# Fitting a minibinder to holo-[acyl-carrier-protein] synthase

A surface that mixes charged and oily side chains poses a chemical problem: a binder must cover the nonpolar parts while compensating the charges for any water it displaces. Holo-[acyl-carrier-protein] synthase from Canibacter offers such a site, with arginines and lysines lying among leucines and aromatic rings. All structures and binding outcomes here are computed predictions, and none has been measured.

Target sequence: MIYGIGCDVVDIDRFAAKLAAHPGLLPRLFTPAEQQLPARSLAARFAAKEAVIKALGGSTIKNQNDSYDLSWHDLEVLPTQGQRPQFTATAGLRRALQLSAVAKLHLSLSHDGNIAQAYVVAERSEEGQ

Starting binder, 63 residues: QNYFEALEAMSLEELRALFDMMFDDRPAFNARLAEISRESGEDITGPGFLDDLLDAIDEKRRQ

Each mutant changes one binder residue in the best design so far, initially the starting sequence, and is compared with that design.

## 1. Gly48→Arg

The binder's Gly48 sits in a loop and only grazes the target's Glu50. Gly48→Arg is predicted to be very harmful. No reliable bound arrangement emerges. Although arginine could in principle pair with glutamate, this spot probably needs the small size or backbone freedom of glycine.

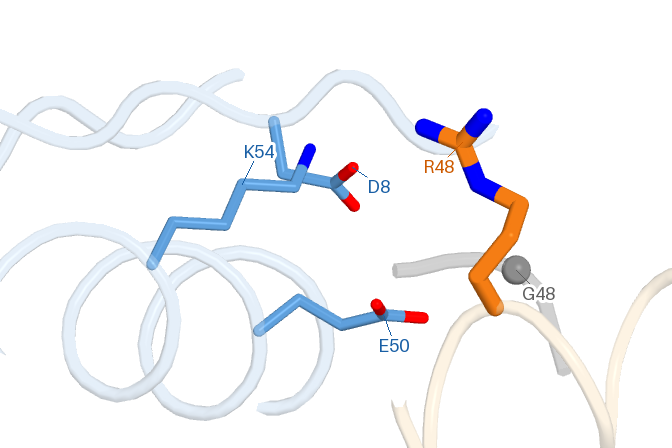
Gly48→Arg near the target's Asp8, Glu50 and Lys54, with the old residue gray, the new one orange and target residues blue. These views use one predicted model apiece and draw its polar contacts as dashes; some don't hold up in repeat predictions, and the text doesn't count them.

## 2. Arg26→Tyr

Arg26, in the binder's helix 3, hydrogen-bonds to the target's Ser59 and the backbone of Leu70, and lies against its Asp69. With Arg26→Tyr, the modelled interaction gets weaker. The binder's placement becomes uncertain, plausibly because a tyrosine hydroxyl cannot replace arginine's spread of hydrogen-bond donors.

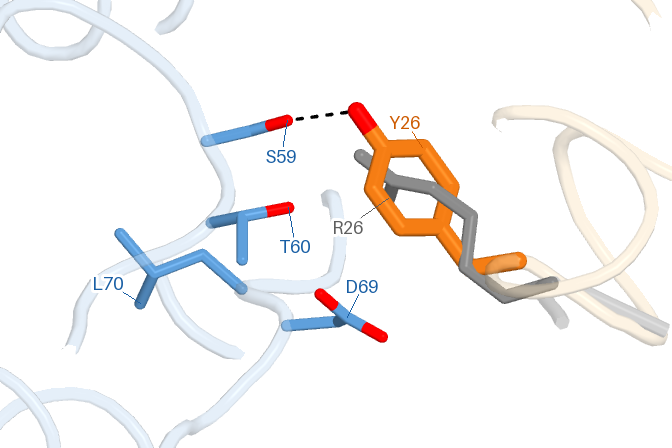
Arg26→Tyr beside the target's Ser59, Thr60, Asp69 and Leu70.

## 3. Phe19→Asp

From helix 2 of the binder, Phe19 rests on the target's Leu25. Phe19→Asp is computed to be strongly unfavorable, and the complex has no dependable model. A short carboxylate probably loses the ring's nonpolar contact and is costly to desolvate beside leucine.

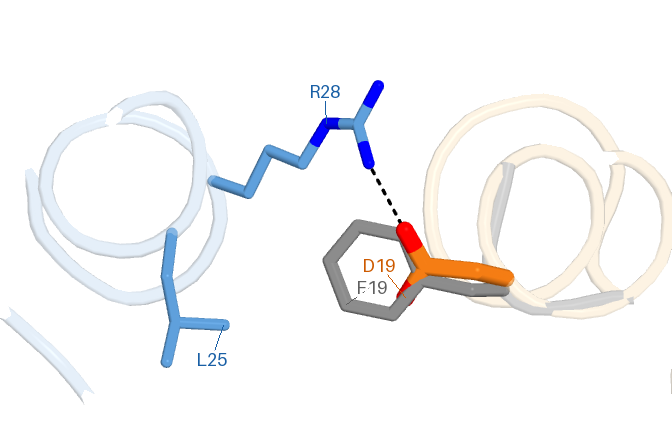
Phe19→Asp with the target's Leu25 and Arg28.

## 4. Leu54→Ile

Leu54, in the binder's helix 4, nestles against the target's Lys18 and His22. The isomeric swap Leu54→Ile is predicted to be harmful. Isoleucine keeps these partners and the binder's Asn30 gains a hydrogen bond to the target's Thr60, but the binder's Ile57 loses contact with His22. Branching closer to the backbone may shift how the helix sits.

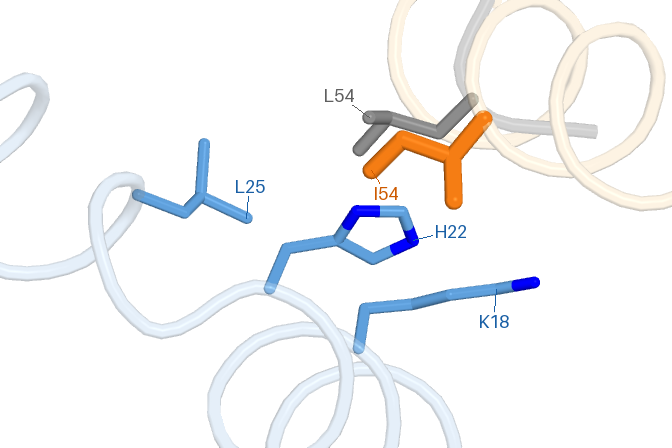
Leu54→Ile near the target's Lys18, His22 and Leu25.

## 5. Leu50→Val

Also in helix 4, the binder's Leu50 meets the target's Leu29 and Phe46. The modelled interaction gets much weaker with Leu50→Val, and no convincing pose is found. Valine is still nonpolar, but is probably too short to reach this hydrophobic patch.

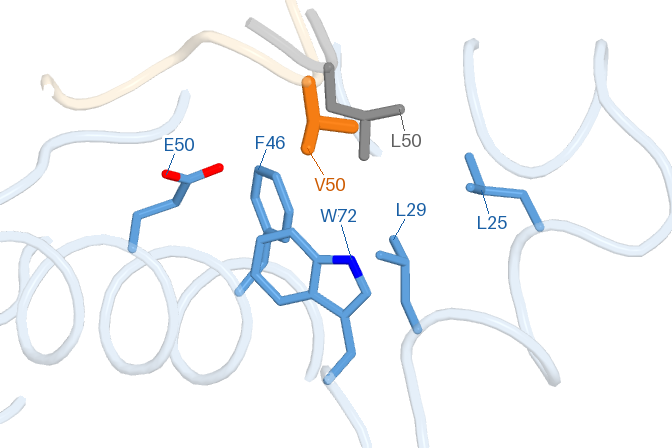
Leu50→Val among the target's Leu25, Leu29, Phe46, Glu50 and Trp72.

## 6. Asp43→Tyr

The binder's loop residue Asp43 has no lasting contact with the target. Asp43→Tyr is predicted to be harmless, though no gain follows and it is not kept. Tyrosine finds no steady partner either, which would explain why its bulk matters little.

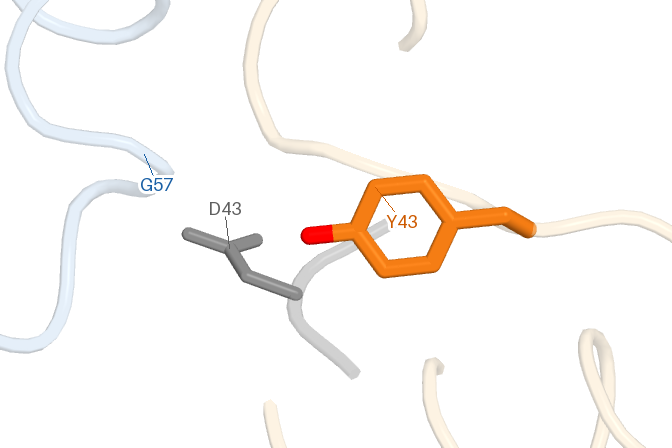
Asp43→Tyr near the target's Gly57, with the old binder superimposed on the new pose.

## 7. Asp24→Pro

Asp24, in the binder's helix 2, forms a salt bridge with the target's Arg28. Asp24→Pro is computed to be highly unfavorable, leaving the binding mode unresolved. Losing the charge pair is a likely cause, and proline, which lacks a backbone NH, may also distort the helix.

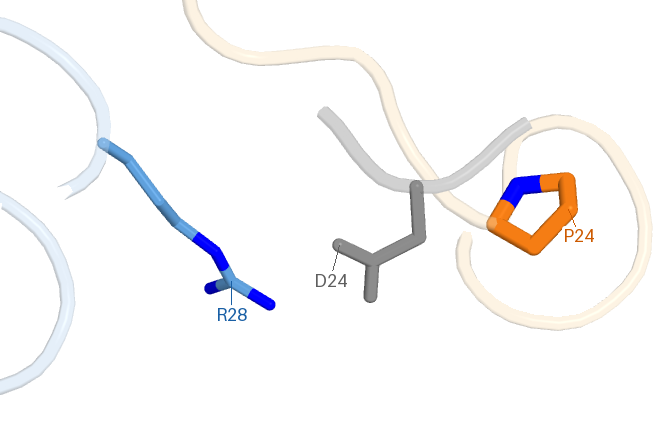
Asp24→Pro opposite the target's Arg28, with the mutant superimposed on the earlier pose.

## 8. Asp43→Arg

Asp43→Arg reverses the charge of the binder's loop residue that lacks a steady target partner. The mutation is predicted to be helpful, and this mutant becomes the best design so far. Arginine makes no persistent contact either, so the contacts do not explain the gain. Removing the negative charge seems insufficient, since tyrosine does that too.

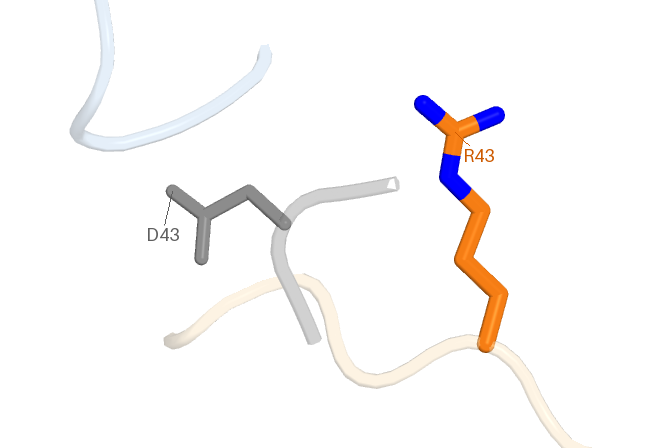
Asp43→Arg, with the old binder superimposed on the new pose and no target residue near enough to draw.

## 9. Leu54→His

In the design now carrying Arg43, Leu54 still lies against the target's Lys18 and His22. Leu54→His makes the modelled interaction far weaker. No trustworthy pose remains, suggesting that a flat, polar ring is a poor substitute for leucine's aliphatic shape.

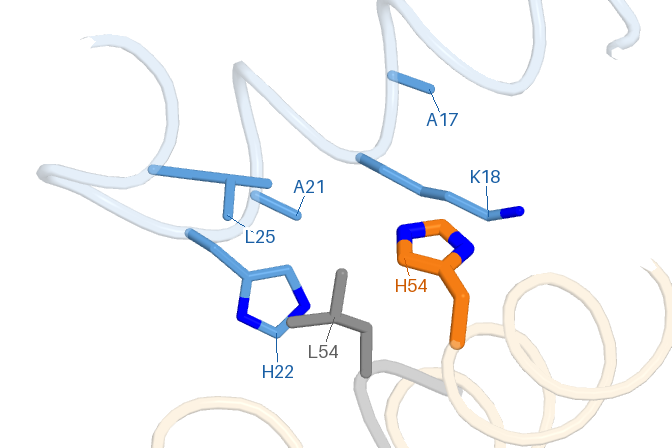
Leu54→His among the target's Ala17, Lys18, Ala21, His22 and Leu25.

## 10. Leu54→Ser

Leu54→Ser puts a small hydroxyl side chain where the binder meets the target's Lys18 and His22. It is predicted to be severely harmful, and the binder has no well-defined placement. Serine probably leaves empty the space that leucine fills.

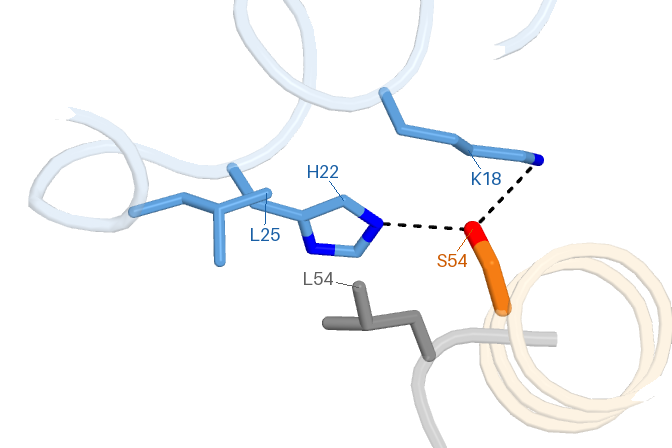
Leu54→Ser with the target's Lys18, His22 and Leu25.

## 11. Arg26→Lys

Arg26→Lys preserves the positive charge of the binder residue that touches the target's Ser59, Asp69 and Leu70. The change is computed to be very unfavorable, with no reliable complex. Taken with the tyrosine mutant, this suggests that the site needs the reach and hydrogen-bonding geometry of a guanidinium group, beyond charge alone.

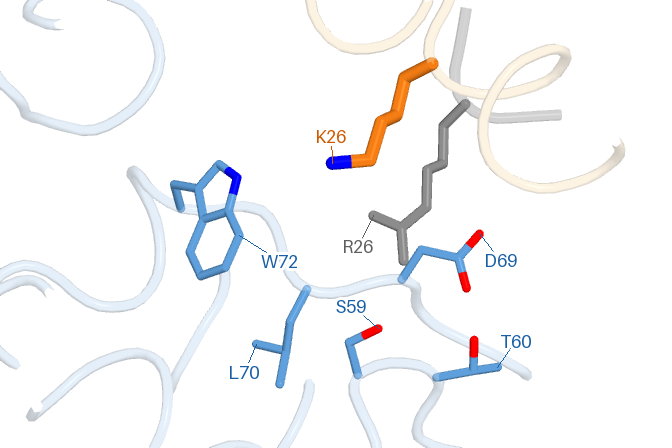
Arg26→Lys near the target's Ser59, Thr60, Asp69, Leu70 and Trp72.

## 12. Asp24→Leu

Asp24→Leu replaces the binder's salt bridge to the target's Arg28 with a nonpolar side chain. The modelled interaction gets much weaker, and the pose is again uncertain. Leucine suits helices well, so the loss of the carboxylate is the simplest explanation for both this result and the proline one.

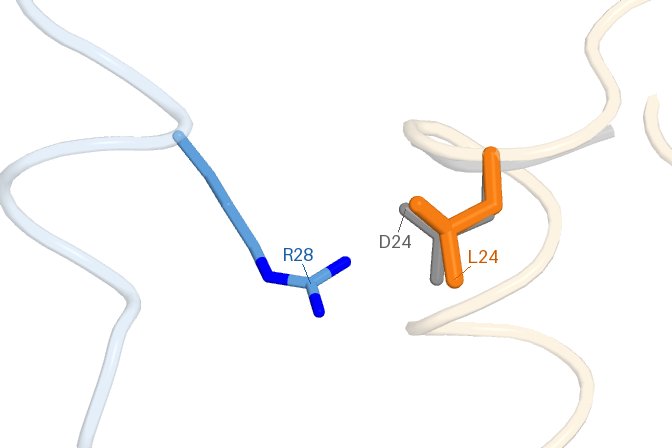
Asp24→Leu facing the target's Arg28.

## 13. Asp51→Met

Asp51, in the binder's helix 4, makes a salt bridge with the target's Arg14. Asp51→Met is predicted to be very helpful, and it joins Arg43 in the best design so far.

Methionine packs against the target's Arg14, Phe15, Lys18 and Phe46, while the binder's Leu50 gains contact with the target's Trp72. The flexible side chain probably fills a pocket lined by aromatic rings and the hydrocarbon stems of basic residues. Burying that surface appears to outweigh the lost salt bridge, especially as the binder's Asp55 still pairs with Arg14.

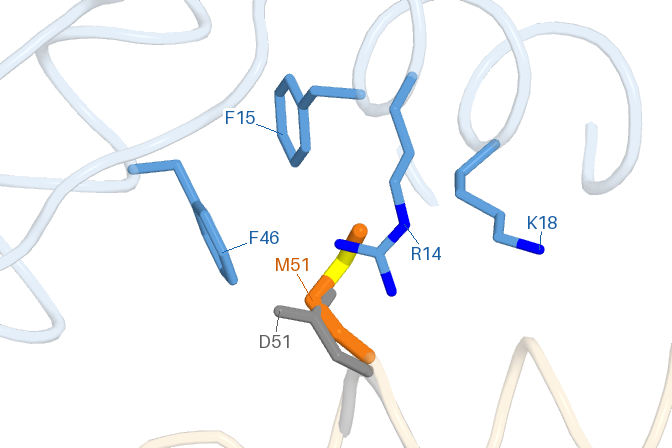
Asp51→Met among the target's Arg14, Phe15, Lys18 and Phe46.

## 14. Pro47→Phe

The binder's loop residue Pro47 lies against the target's Ile53 and Lys54. Pro47→Phe is computed to be strongly unfavorable. The ring contacts the target's Val10, Phe15 and Phe46 instead, and the binder's Met51 loses its contact with Phe15. Phenylalanine may compete for methionine's pocket while giving up proline's constraint on the loop.

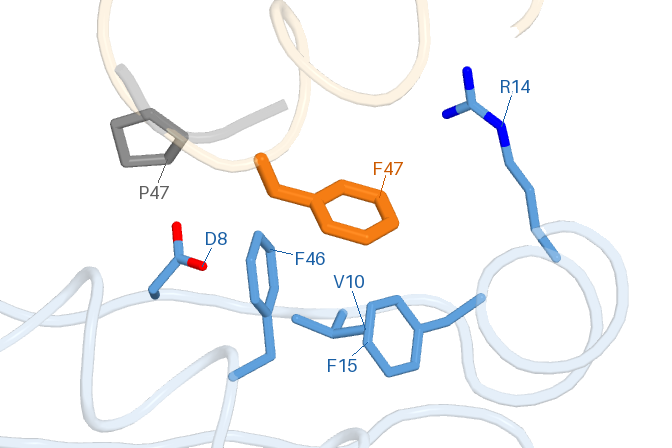
Pro47→Phe near the target's Asp8, Val10, Arg14, Phe15 and Phe46, with the old binder superimposed on the new pose.

## 15. Thr45→Asn

Thr45, in the same binder loop, has no regular target partner. Thr45→Asn leaves the modelled interaction essentially unchanged and is not carried forward. Asparagine also stays clear of the target, as might be expected when one small polar residue replaces another.

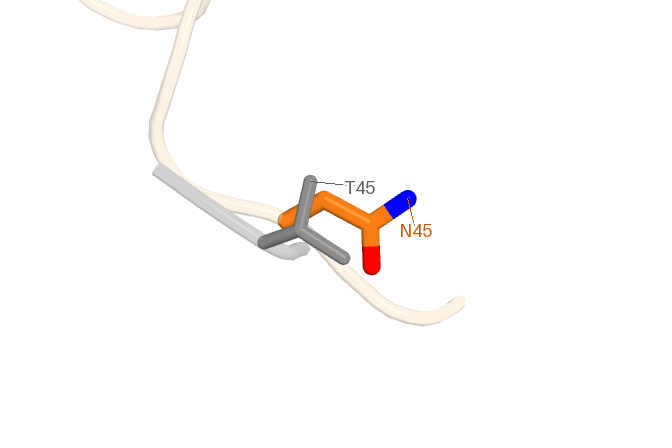
Thr45→Asn, with no target residue close enough to draw.

## 16. Asn30→Phe

In the binder's helix 3, Asn30 just brushes the target's Thr60 and Asp69. Asn30→Phe is predicted to be harmful. The ring touches them no more firmly, while the binder's Arg26 loses its hydrogen bond to the target's Ser59 and its Leu50 parts from the target's Trp72. Extra bulk at this polar edge may nudge the binder out of position.

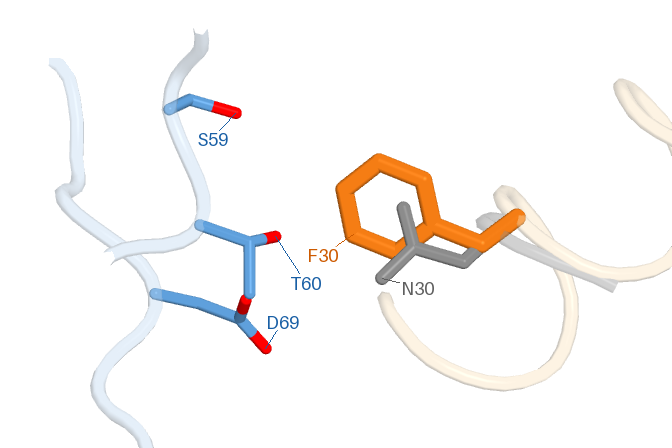
Asn30→Phe beside the target's Ser59, Thr60 and Asp69.

## 17. Phe23→Val

Phe23, in the binder's helix 2, spans the target's Arg28, Leu29 and Trp72. With Phe23→Val, the modelled interaction gets far weaker. Valine reaches only Arg28. The binder's Arg26 also loses the target's Asp69 and Leu70, and its Pro47 loses the target's Ile53.

New contacts from the binder's Pro27 and Asp52, to the target's Asp69 and Arg14 respectively, do not compensate. The large ring probably helps seat the surrounding interface.

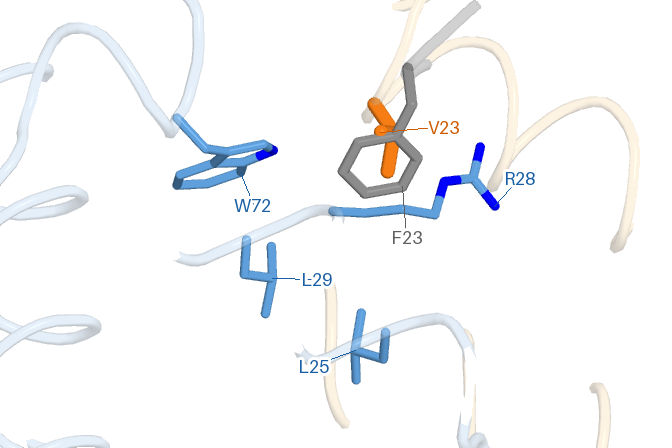
Phe23→Val with the target's Leu25, Arg28, Leu29 and Trp72.

## 18. Leu54→Phe

Leu54→Phe enlarges the binder side chain resting on the target's Lys18 and His22. It is computed to be highly unfavorable. The ring keeps both partners and adds the target's Leu25, and the binder's Asp52 pairs with the target's Arg14.

However, the binder's Arg26, Pro47 and Gly48 lose their respective contacts with the target's Leu70, Ile53 and Glu50. The ring may act as a wedge. Together, the substitutions at this position point to a need for leucine's particular shape.

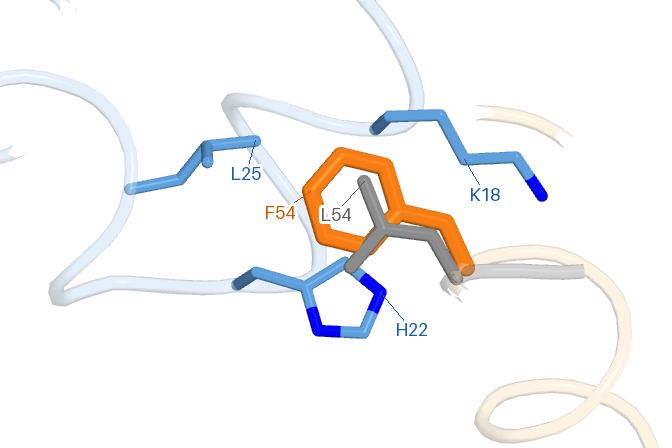
Leu54→Phe near the target's Lys18, His22 and Leu25.

## 19. Arg61→Leu

Near the end of the binder's helix 4, Arg61 hydrogen-bonds to the backbone of the target's Ala21. Arg61→Leu is predicted to be harmless but brings no advantage, so arginine stays. Leucine makes no steady contact, and the binder's Leu50 loses touch with the target's Trp72. Neither lost contact seems essential.

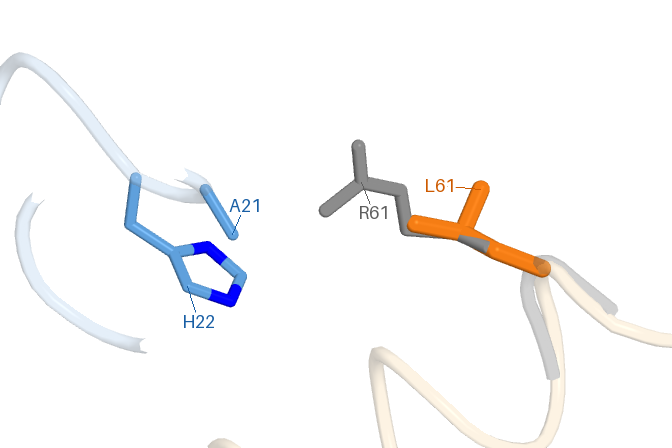
Arg61→Leu beside the target's Ala21 and His22.

## What this target wants from a binder

The best design overall carries Asp43→Arg/Asp51→Met. It has a confidently modelled interface and is predicted to bind far better than the starting design.

Final sequence: QNYFEALEAMSLEELRALFDMMFDDRPAFNARLAEISRESGERITGPGFLMDLLDAIDEKRRQ

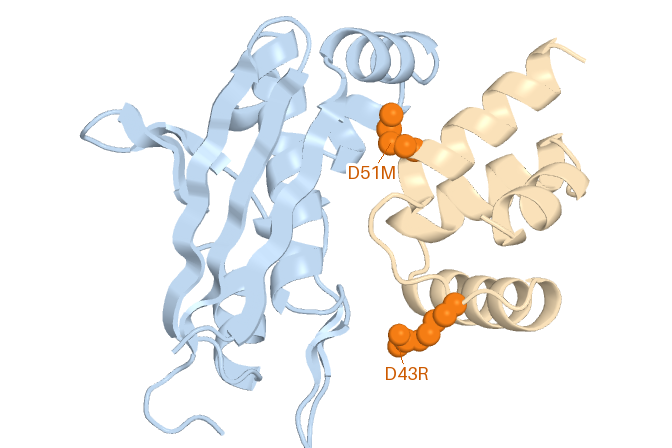
The final complex, with the target pale blue, the binder pale orange and the changed side chains, Arg43 and Met51, as orange spheres.

The predictions favor a closely fitted nonpolar core. On the binder, this means aromatic rings at 19 and 23 over the target's Leu25, Leu29 and Trp72, leucine at 50 against its Leu29 and Phe46, and leucine at 54 against its Lys18 and His22. Methionine is preferred to aspartate at 51, where it can reach the target's Phe15 and Phe46.

Around that core, they favor the binder's Asp24 opposite the target's Arg28, and its Arg26 bonding to the target's Ser59 and Leu70 backbone. The binder's Asp20, Asp55 and Asp58 also form salt bridges, though their importance is untested. Its loop fares best with Pro47 and Gly48 intact. Positions 43, 45 and 61 tolerate the changes tried, with an unexplained preference for arginine at 43.

The predictions argue against shrinking core side chains, removing the charge at 24, or adding bulk at 30, 47, 48 or 54. Even conservative swaps at 26, 50 and 54 are disfavored, so shape appears to matter here alongside chemical class.